The target was phosphoribosyl-ATP pyrophosphatase from Archaea.

Target sequence, possibly a single domain, whose residues take no prefix: MDLNILEELEEVIKDRKINPKEGSYVSGLINNENDILEKIGEECTELLISAKDNKNLDHEAADLIFHIMVLYANKDREFNKVLQELRERRD

Starting antibody Fv, numbered sequentially along its heavy (H:) and light (L:) chains: VH: QVHLVQSGAEVKEPGSSVTVSCKASGGSLSSYAYSWVRQAPGQGLEWMGGILLLLGTITSAQRFQGRVTFTADESTTTVYMDLSSLRSDDTAVYYCARGPDFPGPSLQRNVNVAFFSWGQGTLVTVSS VL: EIVMTQSPATLSLSSGERATLSCRASRSVRYRLAWYQQKPGQAPRLLIYDAKIRNTGFSARFAGSGSGTEFTLTISSLQSEDSAIYYCQQYDPDSPITFGQGTKVEIK

In silico complex, binder last:
């Protein structure tokens, strides 16, 4: 399982927050918590539809993970906290 | 930042064909949706269709089917629109446009995005 | 095909006034709605995406709202540089992309 992409994606998301950039989806979204929360709700719905029709499941799952990572960056929280929460449940 | 640079203006005879090119300077093609949008003088915007290479998707608006072809050359990062059987009401500015830069949401089924980047436009005049 | 209808066709207001532009879809496009600003001789610029997210480079005076079939663009204190034509665009994944016919905003 290659988790390096999560670290790479987090770094780019943080950069788009600090250095806003025209053409960037993240730069328009990152500073508005309510917009991020609405996107998460929307992507969750798309994931459920995708699971029911067996189409685009990977795309919808990735989009949900991506927007959760945007939320973490908005809150200045490290995404690794999610992984640590899961690890702690084993103990 | 991607910059979309289009080929120059053209004057065409009725019944002929035109090819407009759009080079994505500083960008890549494969995972981004590229569309063509035209605007006749004094008129609104009209989506013609687009291409998404990663998914193998090429889509045309119904009114242009049979006359328009969209292609791409990844080695030169250039997309193309070919419009055939030209008539005077095809006189317009033709824009290429692209969805958001990475990172952004994935595309799922087709070329349906908001257009974050636009070329400068190419005037095609079809003489009457 | 989803028909996008904008109103009014032209909006003439004084500097500092609030401009309200409407966009209606013939069926639901949920949140998949963009607004563009186009000045004479220029390509359109993306102003709002996903109905309400303002693109980088535009003032907070611009706000998008709505979902489903009814959408609004508001300019809270109209300035001379806001004189332009504004287009809405739907990008519902199950329908070909369509634009509204535009609303021209003029400063008196």
């Amino acid at each position: 399982m290659d988790l390096n992409i999560l670290e790479e994606l987090e770094e780019v998301i943080k950069d788009r927050k600090i250095n806003p950039k025209e053409g960037s989806y993240v730069s328009g979204l990152i500073n508005n918590e309510n917009d991020i929360l609405e996107k998460i709700g929307e992507e969750c719905t798309e994931l459920l539809i995708s699971a029911k029709d067996n189409k685009n499941l990977d795309h919808e799952a990735a989009d949900l993970i991506f927007h959760i990572m945007v939320l973490y960056a908005n809150k200045d929280r490290e995404f690794n906290k999610v992984l640590q929460e899961l690890r702690e449940r084993r103990d | 930042q991607v910059h979309l640079v289009q080929s120059g203006a053209e004057v065409k005879e009725p019944g002929s064909s035109v090819t407009v090119s759009c080079k994505a300077s500083g960008g890549s093609l494969s995972s981004y949706a590229y569309s063509w949008v035209r605007q006749a003088p004094g008129q609104g915007l009209e989506w013609m269709g687009g291409i998404l290479l990663l998914l193998g998707t090429i889509t045309s608006a119904q009114r242009f089917q049979g006359r328009v072809t969209f292609t791409a050359d990844e080695s030169t990062t250039t997309v193309y629109m070919d419009l055939s059987s030209l008539r005077s009401d095809d006189t317009a500015v033709y824009y290429c446009a692209r969805g958001p830069d990475f990172p952004g949401p994935s595309l799922q089924r087709n070329v349906n995005v908001a257009f974050f980047s636009w070329g400068q436009g190419t005037l095609v005049t079809v003489s009457s | 095909e989803i028909v996008m209808t904008q109103s009014p066709a032209t909006l003439s207001l004084s500097s500092g006034e609030r401009a309200t532009l409407s966009c209606r879809a013939s069926r639901s496009v949920r949140y998949r709605l963009a607004w563009y600003q186009q000045k004479p001789g220029q390509a359109p610029r993306l102003l709002i995406y996903d109905a309400k997210i303002r693109n980088t480079g535009f003032s907070a005076r611009f706000a998008g709202s709505g979902s489903g079939t009814e959408f609004t663009l508001t300019i809270s204190s109209l300035q001379s540089e806001d004189s332009a034509i504004y287009y809405c665009q739907q990008y519902d994944p199950d329908s070909p992309i369509t634009f509204g016919q535009g609303t021209k905003v003029e400063i008196k």

Nothing was measured in a lab: every structure and outcome here was a computed prediction.

The first mutant carried L:D50E in CDR-L2, where L:Asp50 had formed a salt bridge with the target's Lys39. It was predicted to bind better and became the incumbent, the design to beat. L:Glu50 kept the bridge, although it lay near the like-charged Glu42. Glutamate is one methylene longer than aspartate, and that reach may have let it meet the lysine more comfortably.

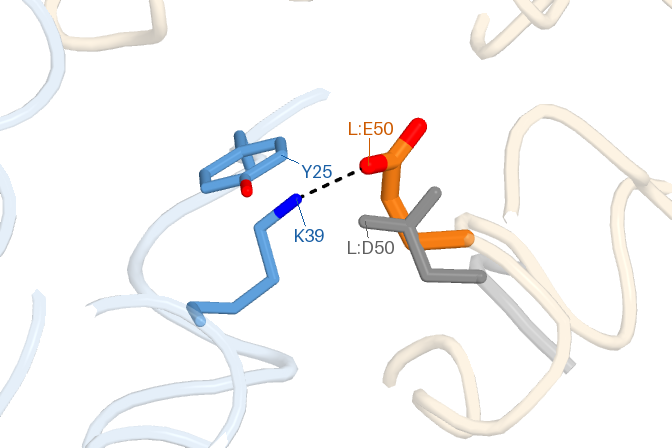
L:D50E with Tyr25 and Lys39, the old side chain in gray, the new one in orange and target residues in blue. These views use one predicted model apiece and draw its polar contacts as dashes; the description keeps to bonds found in a majority of the models.

H:D101N and H:P105W came together in CDR-H3. H:Asp101 had rested against Gly23, sharing a backbone-to-backbone hydrogen bond with it, while H:Pro105 had lain against Tyr25. The pair ranked far worse. No reliable binding mode emerged. Losing a charge or replacing a small, rigid proline with a bulky indole could each have upset the loop.

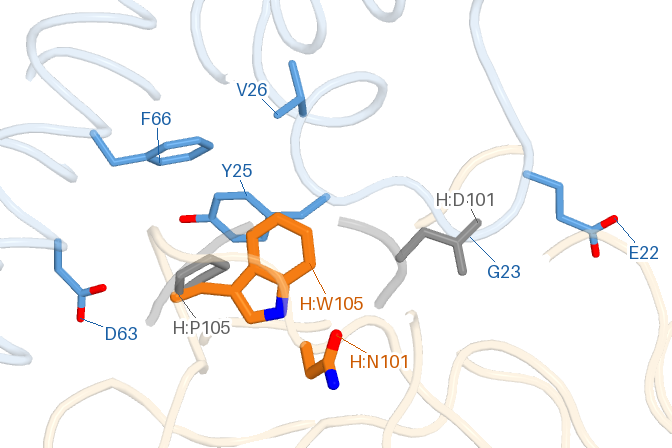
H:D101N and H:P105W with Glu22, Gly23, Tyr25, Val26, Asp63 and Phe66.

H:F116R replaced a CDR-H3 phenylalanine that had nestled against Gly23, Ser24 and Tyr25. A large predicted loss followed, and the antibody could not be placed with confidence. A flexible, charged side chain was probably a poor substitute for a flat, nonpolar ring against this stretch of the target.

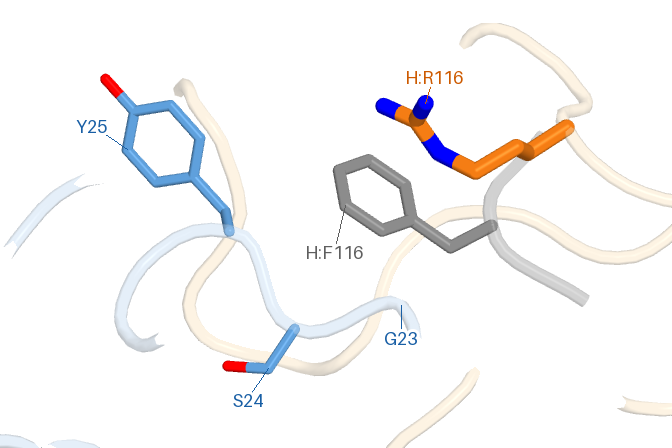
H:F116R with Gly23, Ser24 and Tyr25.

In the same loop, H:R109I changed an arginine that had only grazed Asn56 and His59. This mutant was predicted to bind much worse and had no dependable pose. Such light contacts did not explain the loss, though a branched, hydrophobic residue might have altered the loop's shape.

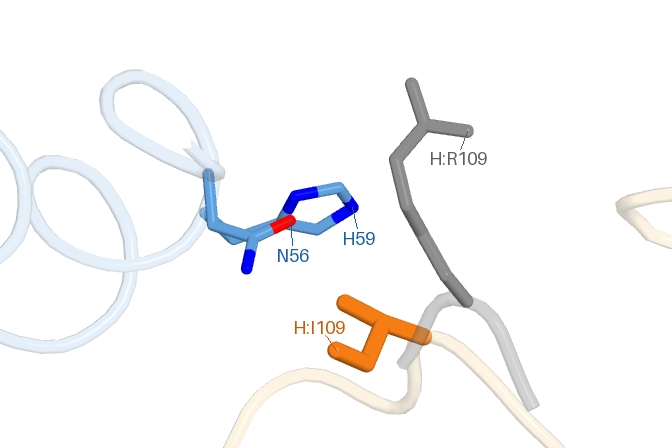
H:R109I with Asn56 and His59, the mutant overlaid on the earlier design's pose.

The next mutant combined H:L54K in CDR-H2 with L:Y31S in CDR-L1. H:Leu54 had made no lasting contact with the target, whereas L:Tyr31 had leaned on Glu42 and hydrogen-bonded to Glu43. The result was a predicted gain, and both changes entered the incumbent. L:Ser31 hydrogen-bonded to Glu42, H:Lys54 also lacked a stable contact, and H:Asp101 picked up a salt bridge with Lys21. A small hydroxyl group may have suited this acidic helix, or the added positive charge may have helped from a distance; neither change could be credited alone.

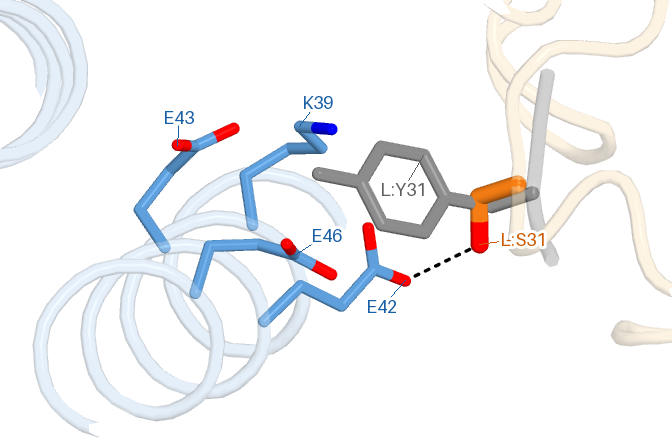
L:Y31S with Lys39, Glu42, Glu43 and Glu46.

H:F116A cut the ring that covered Gly23, Ser24 and Tyr25 down to a methyl group. It ranked much worse than the incumbent. H:Ala116 reached only Gly23, while H:Phe102 came away from Val12 and L:Thr56 from Ser27. A new salt bridge from L:Arg45 to Glu22 and a hydrogen bond from L:Asn55 to the Gly23 backbone did not compensate. Since alanine adds no charge, the missing aromatic surface was the likely cause.

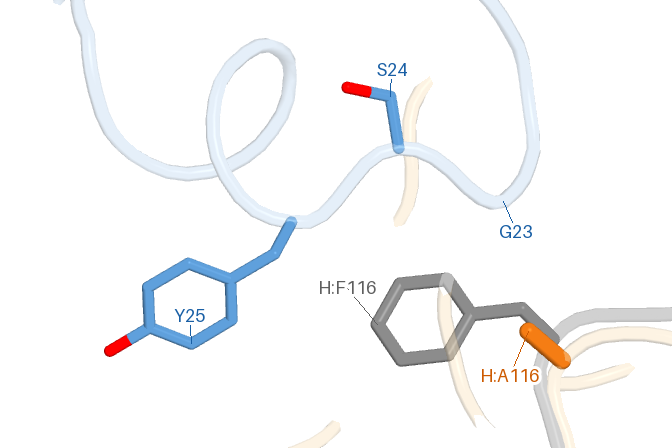
H:F116A with Gly23, Ser24 and Tyr25.

H:D101F was then paired with H:F116R. The aspartate had held both Lys21 and Gly23, and the phenylalanine had spanned Gly23 to Tyr25. The predicted loss was large, with no convincing complex. H:F116R had done similar damage alone, so this revealed little about position H:101 beyond showing that a ring there did not rescue the design.

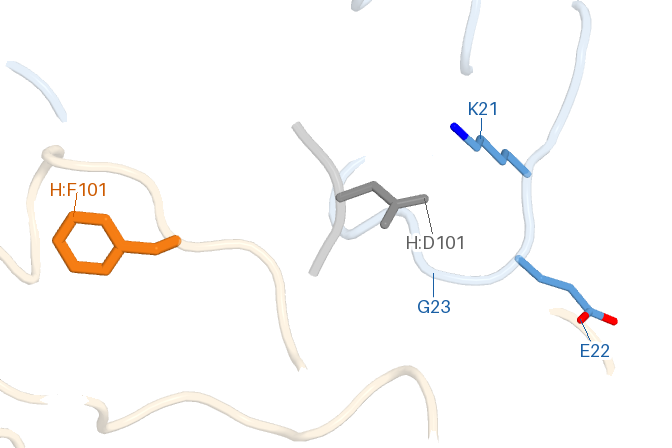
H:D101F with Lys21, Glu22 and Gly23, the mutant overlaid on the earlier design's pose.

L:E50D restored the starting residue in place of a glutamate that touched Tyr25, bridged to Lys39 and sat near Glu42. The reversion was predicted to bind far worse. Its pose was too uncertain to interpret. The result again suggested that reach mattered, but aspartate had managed the salt bridge in the starting design, so its cost probably depended on the changes made since.

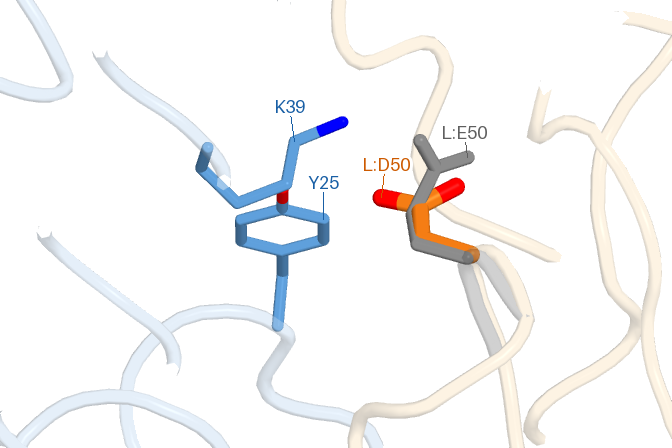
L:E50D with Tyr25 and Lys39, the mutant overlaid on the earlier design's pose.

Another mutant joined H:G104H to L:S31N. H:Gly104, in CDR-H3, had just brushed Tyr25 and Phe66, and L:Ser31 had hydrogen-bonded to Glu42. It ranked about level with the incumbent, which was retained. H:His104 stayed equally peripheral, while L:Asn31 kept the hydrogen bond and also pressed against Glu42. Elsewhere, H:Ser106 settled against His59 and H:Arg109 lost a hydrogen bond to Asn56. Both substitutions seemed tolerated, although opposing effects could have canceled.

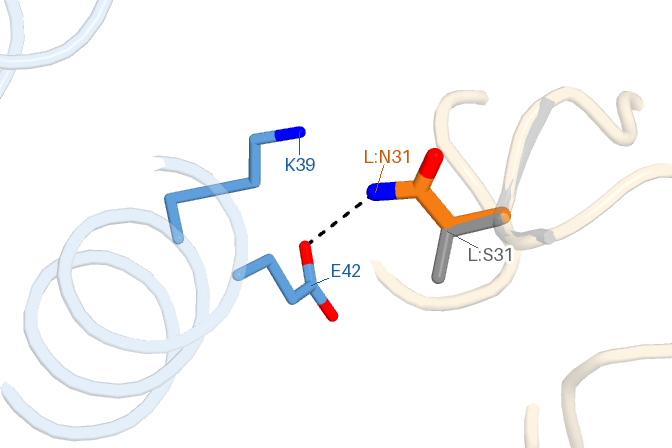
L:S31N with Lys39 and Glu42.

L:I53L swapped one isomer for another in CDR-L2, where L:Ile53 had fitted against Gly28, Leu29, Asp35 and Lys39. This brought a large predicted loss. L:Leu53 kept Leu29 and Asp35 but no longer met Gly28 or Lys39, and the H:Arg109 bond to Asn56 disappeared. Isoleucine branches closer to the backbone than leucine does, so the site apparently selected for shape as well as hydrophobicity.

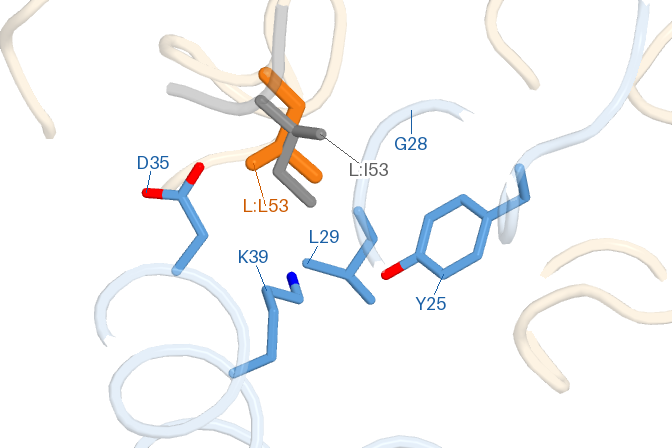
L:I53L with Tyr25, Gly28, Leu29, Asp35 and Lys39.

H:F116D and L:S31G together removed the ring lying on Gly23, Ser24 and Tyr25 and the hydroxyl bonded to Glu42. The mutant ranked far worse, and no trustworthy arrangement was found. Given the earlier results at H:116, losing the ring could have been enough, which left the glycine's effect unknown.

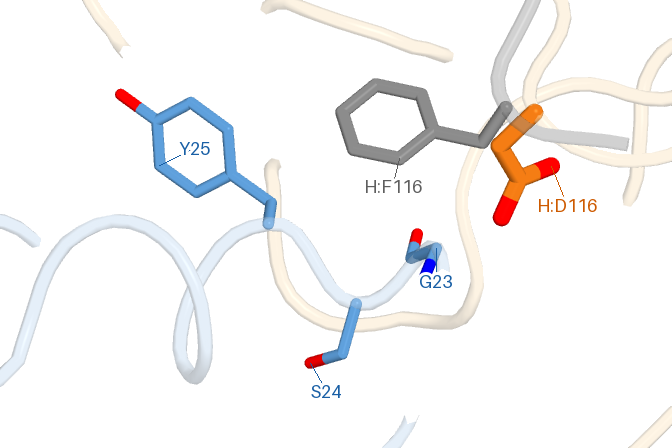
H:F116D with Gly23, Ser24 and Tyr25.

H:P105R changed only the proline that sat against Tyr25. Binding was predicted to be worse. H:Arg105 found no consistent partner, and its neighbors' contacts shifted: H:Asp101 stopped packing against Gly23, bridged to Arg16 and touched Lys21, while H:Phe102 traded a backbone hydrogen bond to Arg16 for contact with Phe66. Proline probably supplied both a compact nonpolar surface and a restraint on the loop.

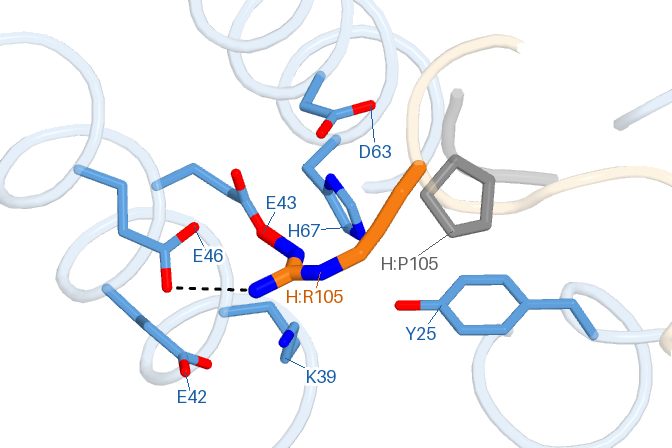
H:P105R with Tyr25, Lys39, Glu42, Glu43, Glu46, Asp63 and His67.

L:T56I altered a CDR-L2 threonine that had been touching Ser27. It ranked better and took over as the incumbent. L:Ile56 kept Ser27 and also reached Pro20, Lys21 and Glu22, even as H:Arg109 gave up its bond to Asn56. Isoleucine retains threonine's branching but offers more hydrocarbon, which likely suited the proline ring and the nonpolar stems of the lysine and glutamate.

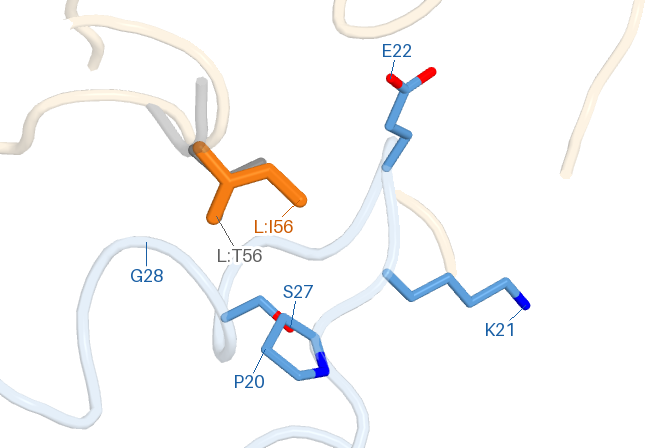
L:T56I with Pro20, Lys21, Glu22, Ser27 and Gly28.

H:D101Q and H:F102M changed adjacent residues, the aspartate that had packed and hydrogen-bonded against Gly23 and the phenylalanine that had rested on Leu9. Together they were predicted to bind much worse. H:Gln101 had no persistent contact, and H:Met102 only skimmed Leu9. The more flexible side chains may have loosened this part of CDR-H3, though their effects could not be separated.

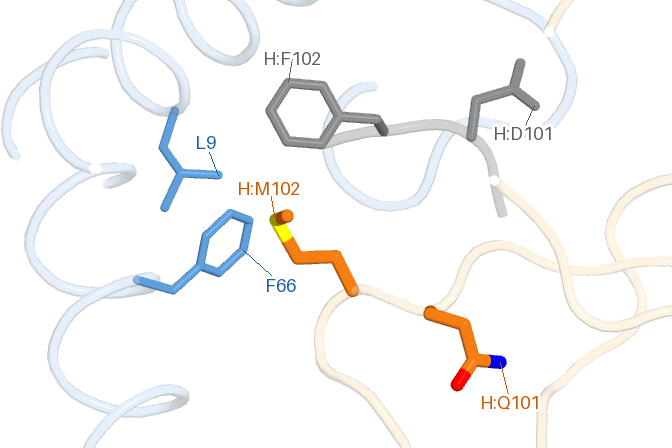
H:D101Q and H:F102M with Leu9 and Phe66, the old binder overlaid on the new pose.

L:R32K exchanged basic residues in CDR-L1, where L:Arg32 had been sitting close to the like-charged Lys39. The prediction was essentially unchanged, so the incumbent stayed. L:Lys32 lay near Lys39 too, presumably preserving much the same electrostatics.

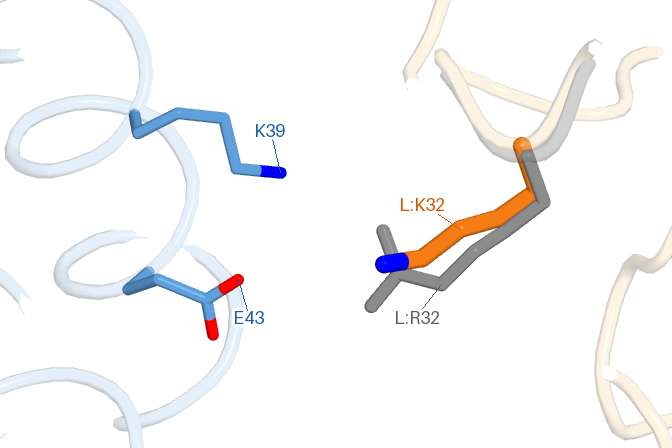
L:R32K with Lys39 and Glu43.

L:Y49R replaced a framework tyrosine that had packed against Tyr25 and hydrogen-bonded to the backbones of Tyr25 and Gly28. The mutant ranked far below the incumbent and yielded no credible pose. Arginine can donate hydrogen bonds, but it probably could not reproduce a rigid ring holding a hydroxyl in position.

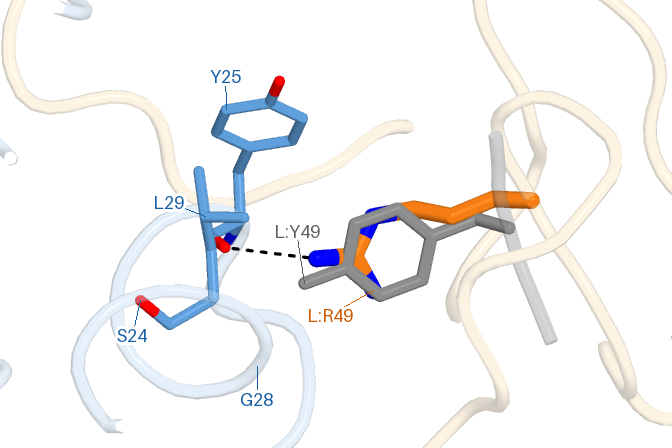
L:Y49R with Ser24, Tyr25, Gly28 and Leu29.

The best design overall carried H:L54K, L:Y31S, L:D50E and L:T56I. It had a confidently modelled interface and was predicted to bind far better than the starting antibody.

Final sequence: VH: QVHLVQSGAEVKEPGSSVTVSCKASGGSLSSYAYSWVRQAPGQGLEWMGGILLKLGTITSAQRFQGRVTFTADESTTTVYMDLSSLRSDDTAVYYCARGPDFPGPSLQRNVNVAFFSWGQGTLVTVSS VL: EIVMTQSPATLSLSSGERATLSCRASRSVRSRLAWYQQKPGQAPRLLIYEAKIRNIGFSARFAGSGSGTEFTLTISSLQSEDSAIYYCQQYDPDSPITFGQGTKVEIK

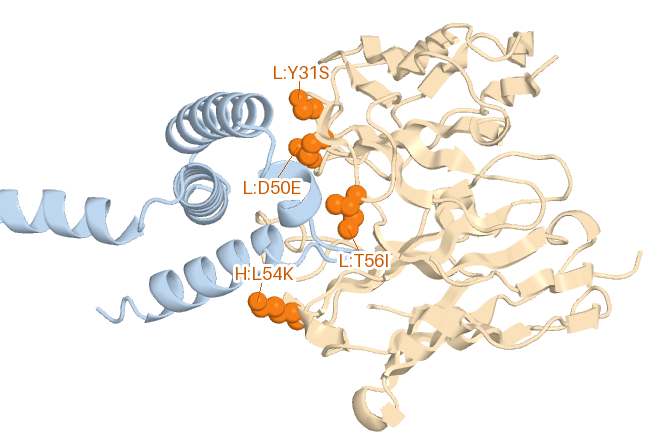
The final complex, with the target in pale blue, the binder in pale orange and side chains that differ from the start as orange spheres.

Above all, the predictions favored close packing along the target's Pro20 to Leu29 segment: aromatic rings at H:116 and L:49 around Tyr25, proline at H:105, isoleucine at L:53 against Gly28 and Leu29, and isoleucine at L:56 over the Pro20 loop. They also supported keeping H:Asp101 on Gly23 and H:Phe102 on Leu9, though these were never changed singly.

Along the charged helix, they favored glutamate over aspartate at L:50, facing Lys39, and were compatible with a small hydrogen-bond donor at L:31, facing Glu42. The untested salt bridges from L:Arg30 to Glu46 and L:Lys52 to Glu38 persisted, and L:32 accepted arginine or lysine. The predictions argued against shrinking H:Phe116, putting charges in place of the residues packed on Tyr25, making H:Arg109 hydrophobic, or assuming that a swap as conservative as isoleucine to leucine would be harmless.